Researcher: The site on this bacterial Fe(2+)-trafficking protein mixes greasy side chains with charged ones, spread over helices and a loop. A binder has to cover the nonpolar surface without stranding the charges away from water or a partner.

The target sequence is: MAVRIIRCAKLGRELPAIDPDTPKGNQALKVALLIGGREMQTRVRDTVSAEAWDMWTDHMRMVMNEFRLDPMSDEANRILRHYMQEFFFGGEAAIPNYVPPAPGQAPPGPGQAPPAPKQ

The starting design, a helical minibinder of 82 residues, is: NAMYAKLTDPEYYKQFKKDTMKRAKRLRKTLKREAKEKLAAGVKENKAQAEALANMTPEQQQARGEELFDALHQFLLEQFAQ

This is the structural model for those sequences.
């Protein structure tokens, strides 16, 4: 019954991690794997709190409605991956060593403002 | 809710599962490659994963893809059930 506590990348606080031994936590990590691959699943597992994951699910619903995304399409998956990455890791201090992609390498995304650089 | 109605439609479900299984297959290939790379770099914890991925039977590959699809489908149903 160990509660793993992590510094949440989204909320910037020490909070309970997603619990992979619960149905909800297991589901969350599988969804992260399908949307963003192994790299996304690992980052979510290690740095995203259960609370922040629930916040993402609310945002995911809004994104799908705004862009009328079909869950079946590869385009929807790419857009959801982008928004998941921006939601959890595009914030101010959540990625302290963030270096913007070289010009021309990052695909454009809806509402794509780079995170503010650290001073 | 129009999205919930779509997610529960049998024809949509069948096609969604088919497309998601294709995505899961591509993902499995990437995971297998990454596991081999980590094993080659000396990450001992990855040995069991690399062997499991390398030795998956077609039945195990099918079952894993279904687990991933079921997780995604149930997740979406929960979000749009209201």

How should I read the comparisons?

Modeller: Every structure and binding effect here is computed, not measured. Each variant is compared with the parent sequence, meaning the best design so far, and a substitution is carried forward only if it improves on that.

Researcher: What does Ala71→Thr do in the binder's fourth helix?

Modeller: Predicted affinity falls sharply. Alanine sits against target Gln27 and Lys30, and threonine keeps those neighbours. Elsewhere, binder Glu67 gains a salt bridge to Lys30 and binder Glu78 a hydrogen bond to Gln27, while binder Thr20 loses target Leu34. The larger, beta-branched side chain may fit this helical position poorly, despite the new polar contacts. Alanine stays.

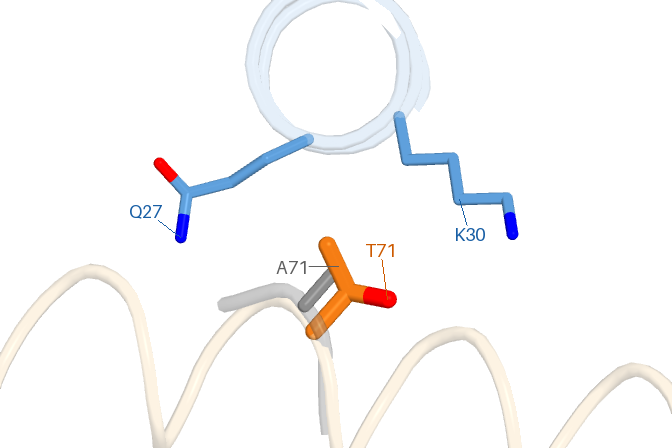
Ala71→Thr beside target Gln27 and Lys30, with the old side chain gray, the new one orange and target residues blue. In every panel, a dashed line is a polar contact in that particular model; a bond that most other predictions lack is treated as absent in the text.

Researcher: And Phe69→Leu, in the same helix?

Modeller: It is predicted to weaken binding. Phenylalanine only grazes target Leu34; leucine makes no lasting target contact, and binder Thr20 loses Leu34 too. The ring may support the surrounding packing, and it is retained.

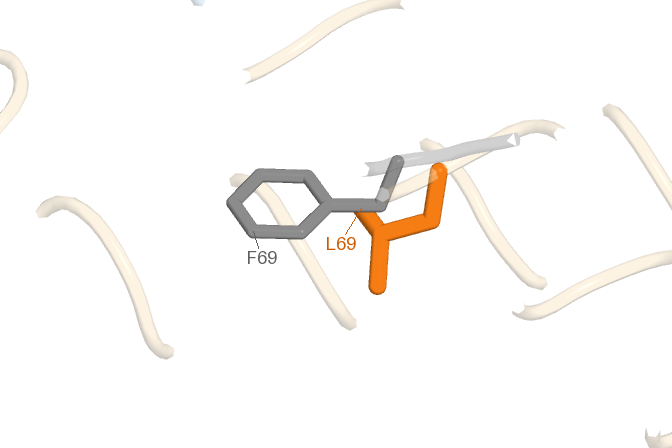
A close-up of Phe69→Leu in the binder.

Researcher: What about Asp19→Glu in the second helix?

Modeller: Predicted affinity rises, and Glu19 joins the parent sequence. Both acids rest against target Met72. The difference appears a turn away, where binder Arg23 gains hydrogen bonds to the backbone of target Met72 and Ser73, plus a salt bridge to Asp74. Glutamate carries the same charge on a longer arm, which may help position that arginine against the target.

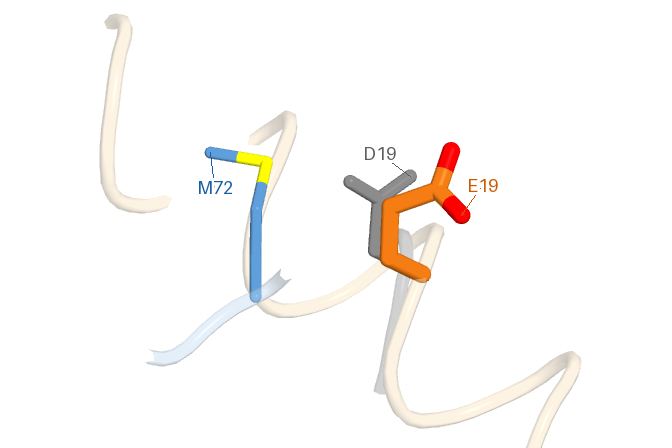
Asp19→Glu with target Met72.

Researcher: How does Glu67→Val fare in the fourth helix?

Modeller: It underperforms badly in silico, so glutamate stays. Glu67 brushes target Lys30, whereas valine has no stable partner. The binder shifts, and its Thr20, Glu34 and Leu68 lose contact with target Leu34, Asn97 and Leu33, respectively. Removing a negative charge near the lysine is a plausible cause, though the original contact is faint.

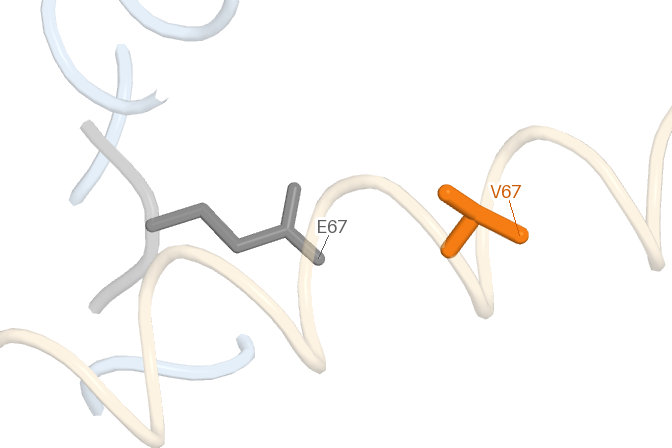
A close-up of Glu67→Val in the binder.

Researcher: Two turns along, what happens with Phe75→Leu?

Modeller: This is predicted to strengthen binding, and Leu75 is carried forward alongside Glu19. The ring lies against target Gln27, Val31, Trp53, Thr57 and Met60; leucine keeps all but Trp53. Binder Glu67 now forms a salt bridge with target Lys30, and binder Arg23 and Leu31 reach target Leu34 and Leu33, respectively. Some contacts go, including binder Leu68 with target Leu33 and binder Gln79 with target Met60. A smaller hydrophobe may let the helices settle more comfortably.

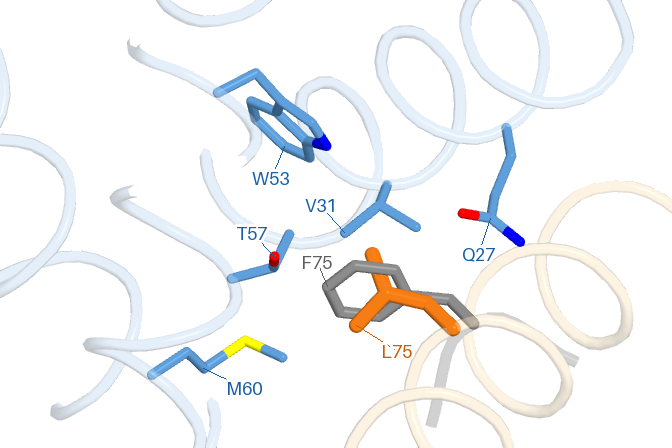
Phe75→Leu among target Gln27, Val31, Trp53, Thr57 and Met60.

Researcher: Back at position 67, what does Glu67→Asp give?

Modeller: Predicted affinity is about the same, and Glu67 remains. Aspartate preserves the salt bridge to target Lys30 and also lies against it, although binder Arg23 and Leu31 lose their new leucine contacts. Taken with the valine result, this suggests that charge matters more here than length.

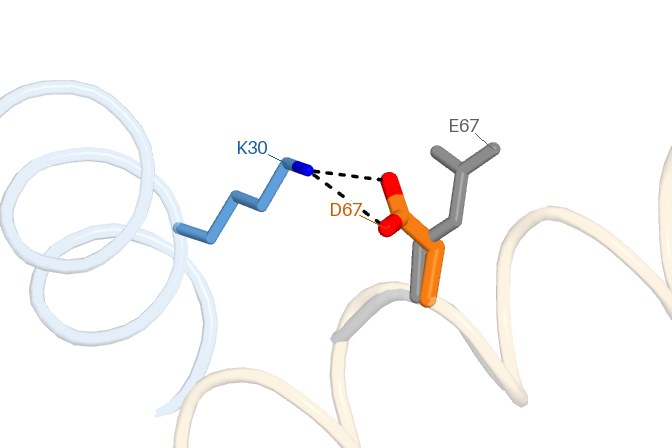
Glu67→Asp with target Lys30.

Researcher: And Tyr13→Arg in the second helix?

Modeller: Predicted affinity is much lower, so tyrosine is kept. Neither residue touches the target consistently, so direct contacts do not explain it. Yet the binder moves: its Thr20 and Arg23 lose target Leu34, and Arg23 also loses target Asn77. Tyrosine may help maintain the binder's own shape.

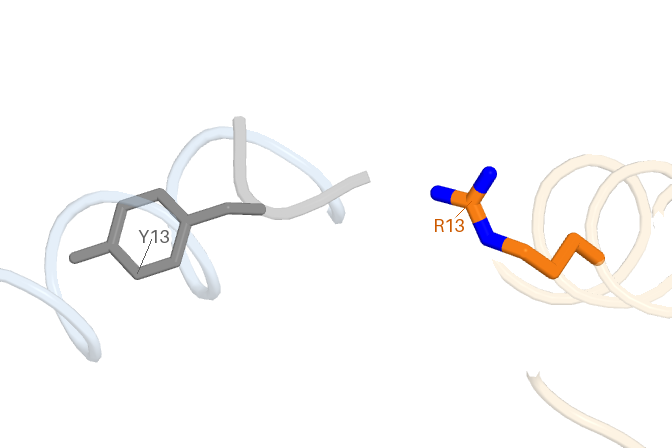
A close-up of Tyr13→Arg in the binder.

Researcher: Near the end of the fourth helix, what about Phe80→Tyr?

Modeller: It is computed to be roughly neutral, and Phe80 stays. Phenylalanine contacts target Arg61 and Met64. Tyrosine trades Met64 for Asn65 and hydrogen-bonds to both Asn65 and the Arg61 backbone, while binder Tyr12 gains a bond to the backbone of target Met72. New hydrogen bonds replace bonds to water, so they may only offset the lost methionine packing.

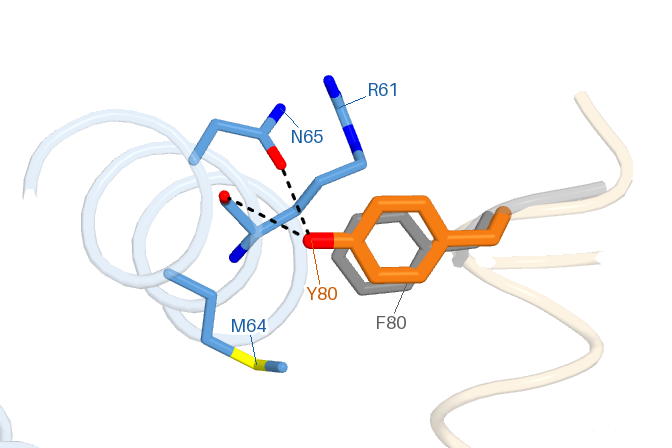
Phe80→Tyr with target Arg61, Met64 and Asn65.

Researcher: What does Leu68→Lys do, earlier in that helix?

Modeller: It is computed to be strongly unfavorable and is dropped. Leucine nestles against target Lys30 and Leu34, but with lysine the binder cannot be placed reliably. The likely difficulty is a positive charge on a nonpolar patch, next to another positive charge.

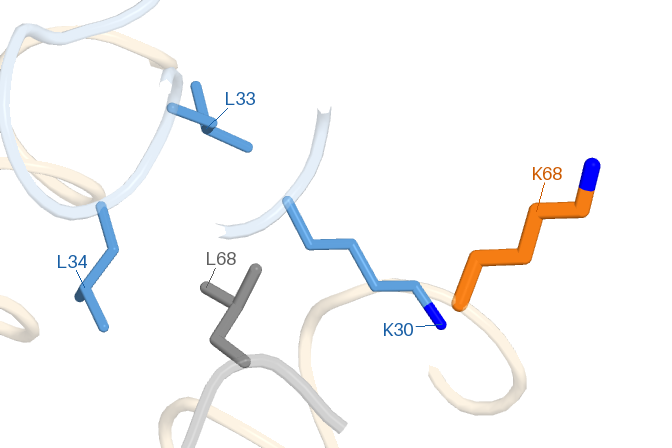
Leu68→Lys with target Lys30, Leu33 and Leu34.

Researcher: How about Gln79→Leu, also in the fourth helix?

Modeller: Predicted affinity hardly moves, so glutamine remains. Both side chains lie against target Thr57 and Arg61. Leucine gives up the hydrogen bond to Thr57, and binder Leu31 and Leu75 lose target Leu33 and Met60, respectively. That hydrogen bond seems dispensable when nonpolar packing takes its place.

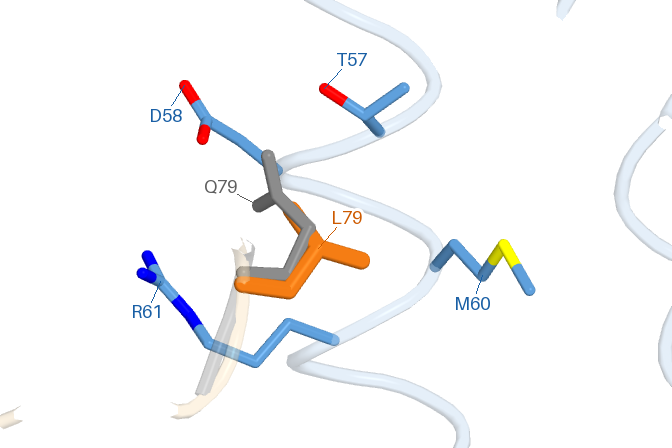
Gln79→Leu with target Thr57, Asp58, Met60 and Arg61.

Researcher: Arg64→Glu reverses a charge on that helix. What follows?

Modeller: The variant performs about like the parent sequence in silico and is not adopted. Arginine sits near the like charge of target Lys30. Glutamate removes that pairing but finds no steady partner, and binder Leu31 loses target Leu33. Water may screen the apparent repulsion enough that it costs little.

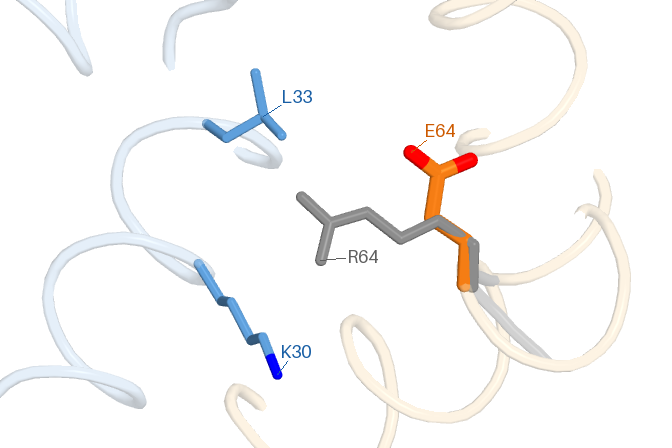
Arg64→Glu with target Lys30 and Leu33.

Researcher: What happens with Phe16→Ile in the second helix?

Modeller: Predicted affinity falls steeply, and Phe16 stays. Its ring covers Pro71 and Met72 in the target loop, while the isoleucine variant has no dependable bound arrangement. A flat aromatic face suits proline and methionine, and a branched aliphatic group probably cannot reproduce that fit.

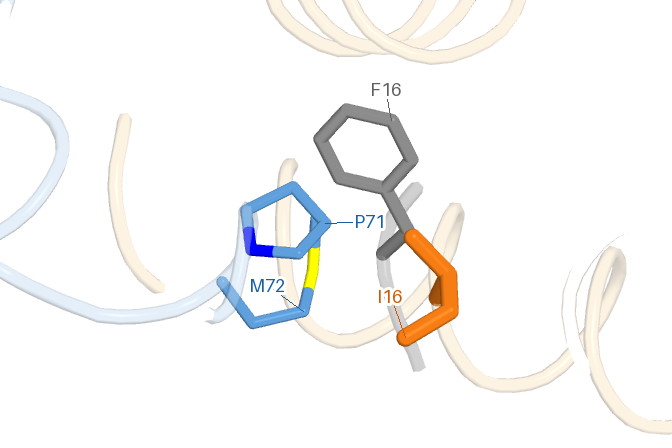
Phe16→Ile with target Pro71 and Met72.

Researcher: And Gln49→Val in the third helix?

Modeller: There is no clear change in predicted affinity, so the parent sequence stands. Either residue only skims target Arg38, and with valine binder Leu31 loses target Leu33. This peripheral position appears to contribute little.

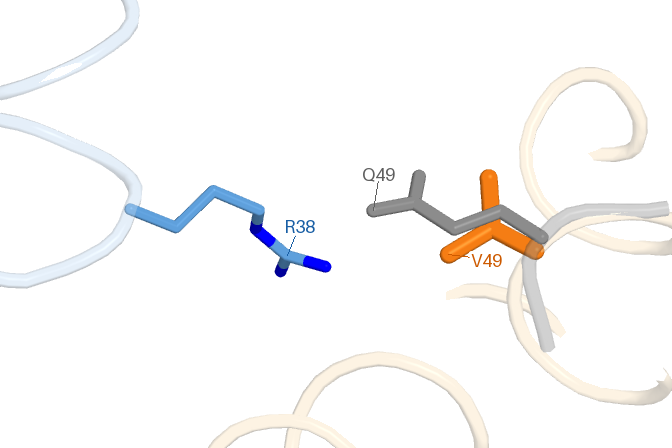
Gln49→Val with target Arg38.

Researcher: What does Arg64→Ala give?

Modeller: Predicted affinity is essentially unchanged, and arginine remains. Alanine removes the positive charge near target Lys30 without making a lasting contact, while binder Glu67 gains packing against that lysine. Positive, negative and small neutral residues all seem acceptable here.

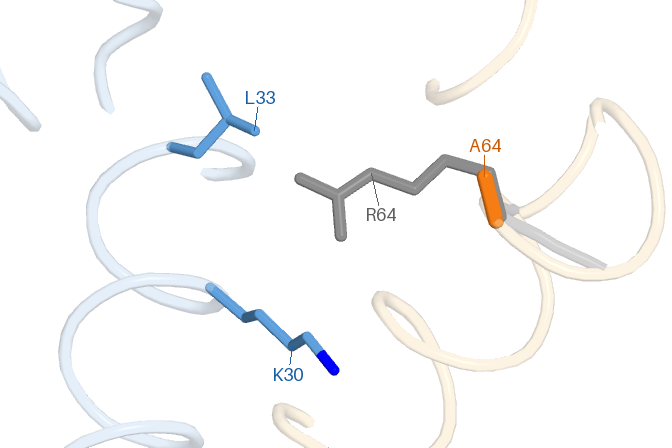
Arg64→Ala with target Lys30 and Leu33.

Researcher: How does Phe16→Leu compare with the parent sequence?

Modeller: It is predicted to weaken binding greatly and is set aside. The binder changes position, and leucine just brushes target His59 instead of covering Pro71 and Met72. Binder Arg23 loses target Leu34 and Asn77, and binder Leu31 loses target Leu33. Leucine is comfortable in helices, so the missing ring is a likelier shared explanation than isoleucine's beta branch.

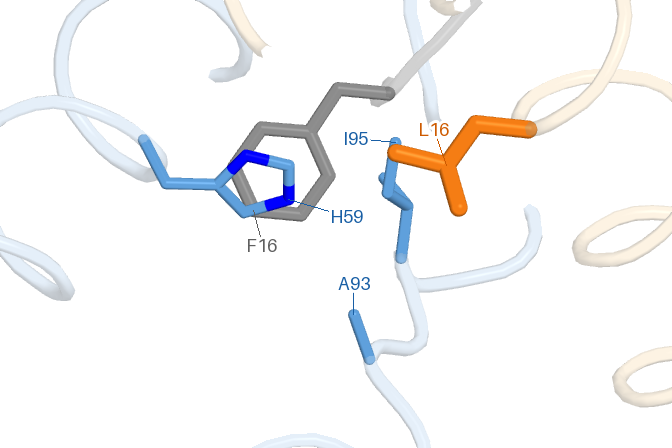
Phe16→Leu with target His59, Ala93 and Ile95.

Researcher: And Phe16→Ala?

Modeller: Predicted affinity is far lower, so phenylalanine is retained. Only a methyl group remains of the side chain that covers target Pro71 and Met72, and no trustworthy placement of the binder emerges. This too fits a need for the broad ring.

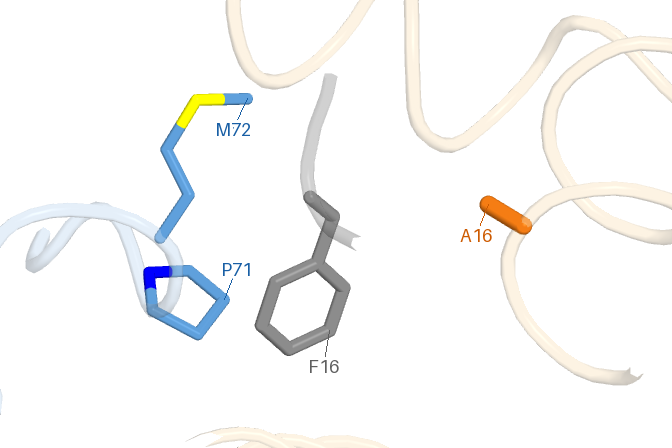
Phe16→Ala with target Pro71 and Met72.

Researcher: In the fourth helix, what about Leu68→Arg?

Modeller: It underperforms by a wide margin in silico, and leucine stays. The complex is too uncertain to say what replaces leucine's packing against target Lys30 and Leu34. As with lysine, a long carbon stem apparently cannot make up for a positive tip.

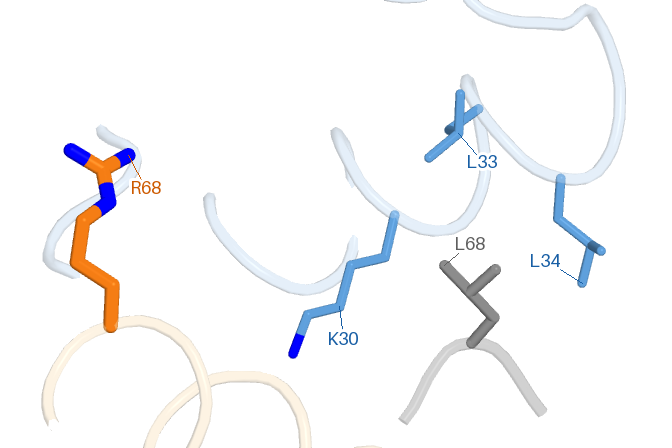
Leu68→Arg with target Lys30, Leu33 and Leu34.

Researcher: What does Met3→Leu do in the first helix?

Modeller: Predicted affinity holds about level, and Met3 is kept. Both side chains rest on target Pro71, suggesting that either hydrophobe can supply this contact.

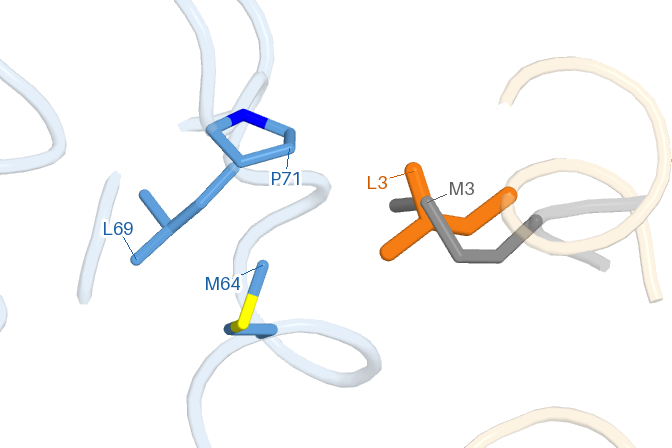
Met3→Leu with target Met64, Leu69 and Pro71.

Researcher: Which design comes out best overall?

Modeller: The one carrying Asp19→Glu and Phe75→Leu. Its predicted affinity is much higher than the starting design's, and its interface is modelled with confidence.

Its sequence is: NAMYAKLTDPEYYKQFKKETMKRAKRLRKTLKREAKEKLAAGVKENKAQAEALANMTPEQQQARGEELFDALHQLLLEQFAQ

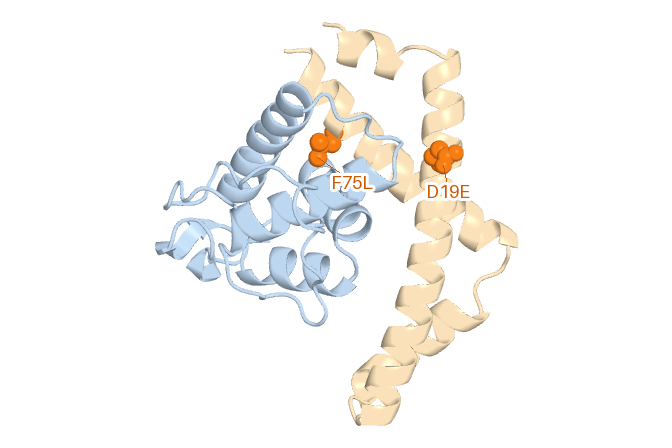
The final complex, with the target pale blue, the binder pale orange and the side chains that differ from the start as orange spheres.

Researcher: So what does this target want from a binder?

Modeller: The predictions favor a nonpolar core supplied mainly by the binder's second and fourth helices. That means aromatic Phe16 over target Pro71 and Met72, hydrophobic Leu68 against target Lys30 and Leu34, and small Ala71 beside target Gln27. At binder position 75, leucine is preferred to phenylalanine against target Val31 and Met60.

Around that core, they favor an acid at binder position 67 facing target Lys30, and glutamate at position 19, with neighbouring Arg23 engaging the target's loop backbone and Asp74. Binder positions 3, 49, 64, 79 and 80 tolerate the substitutions examined, without clear gain.

They disfavor aliphatic replacements for binder Phe16, positive charge at 68, valine at 67 and threonine at 71. They also favor keeping binder Tyr13 and Phe69, even though those rings make little or no contact with the target.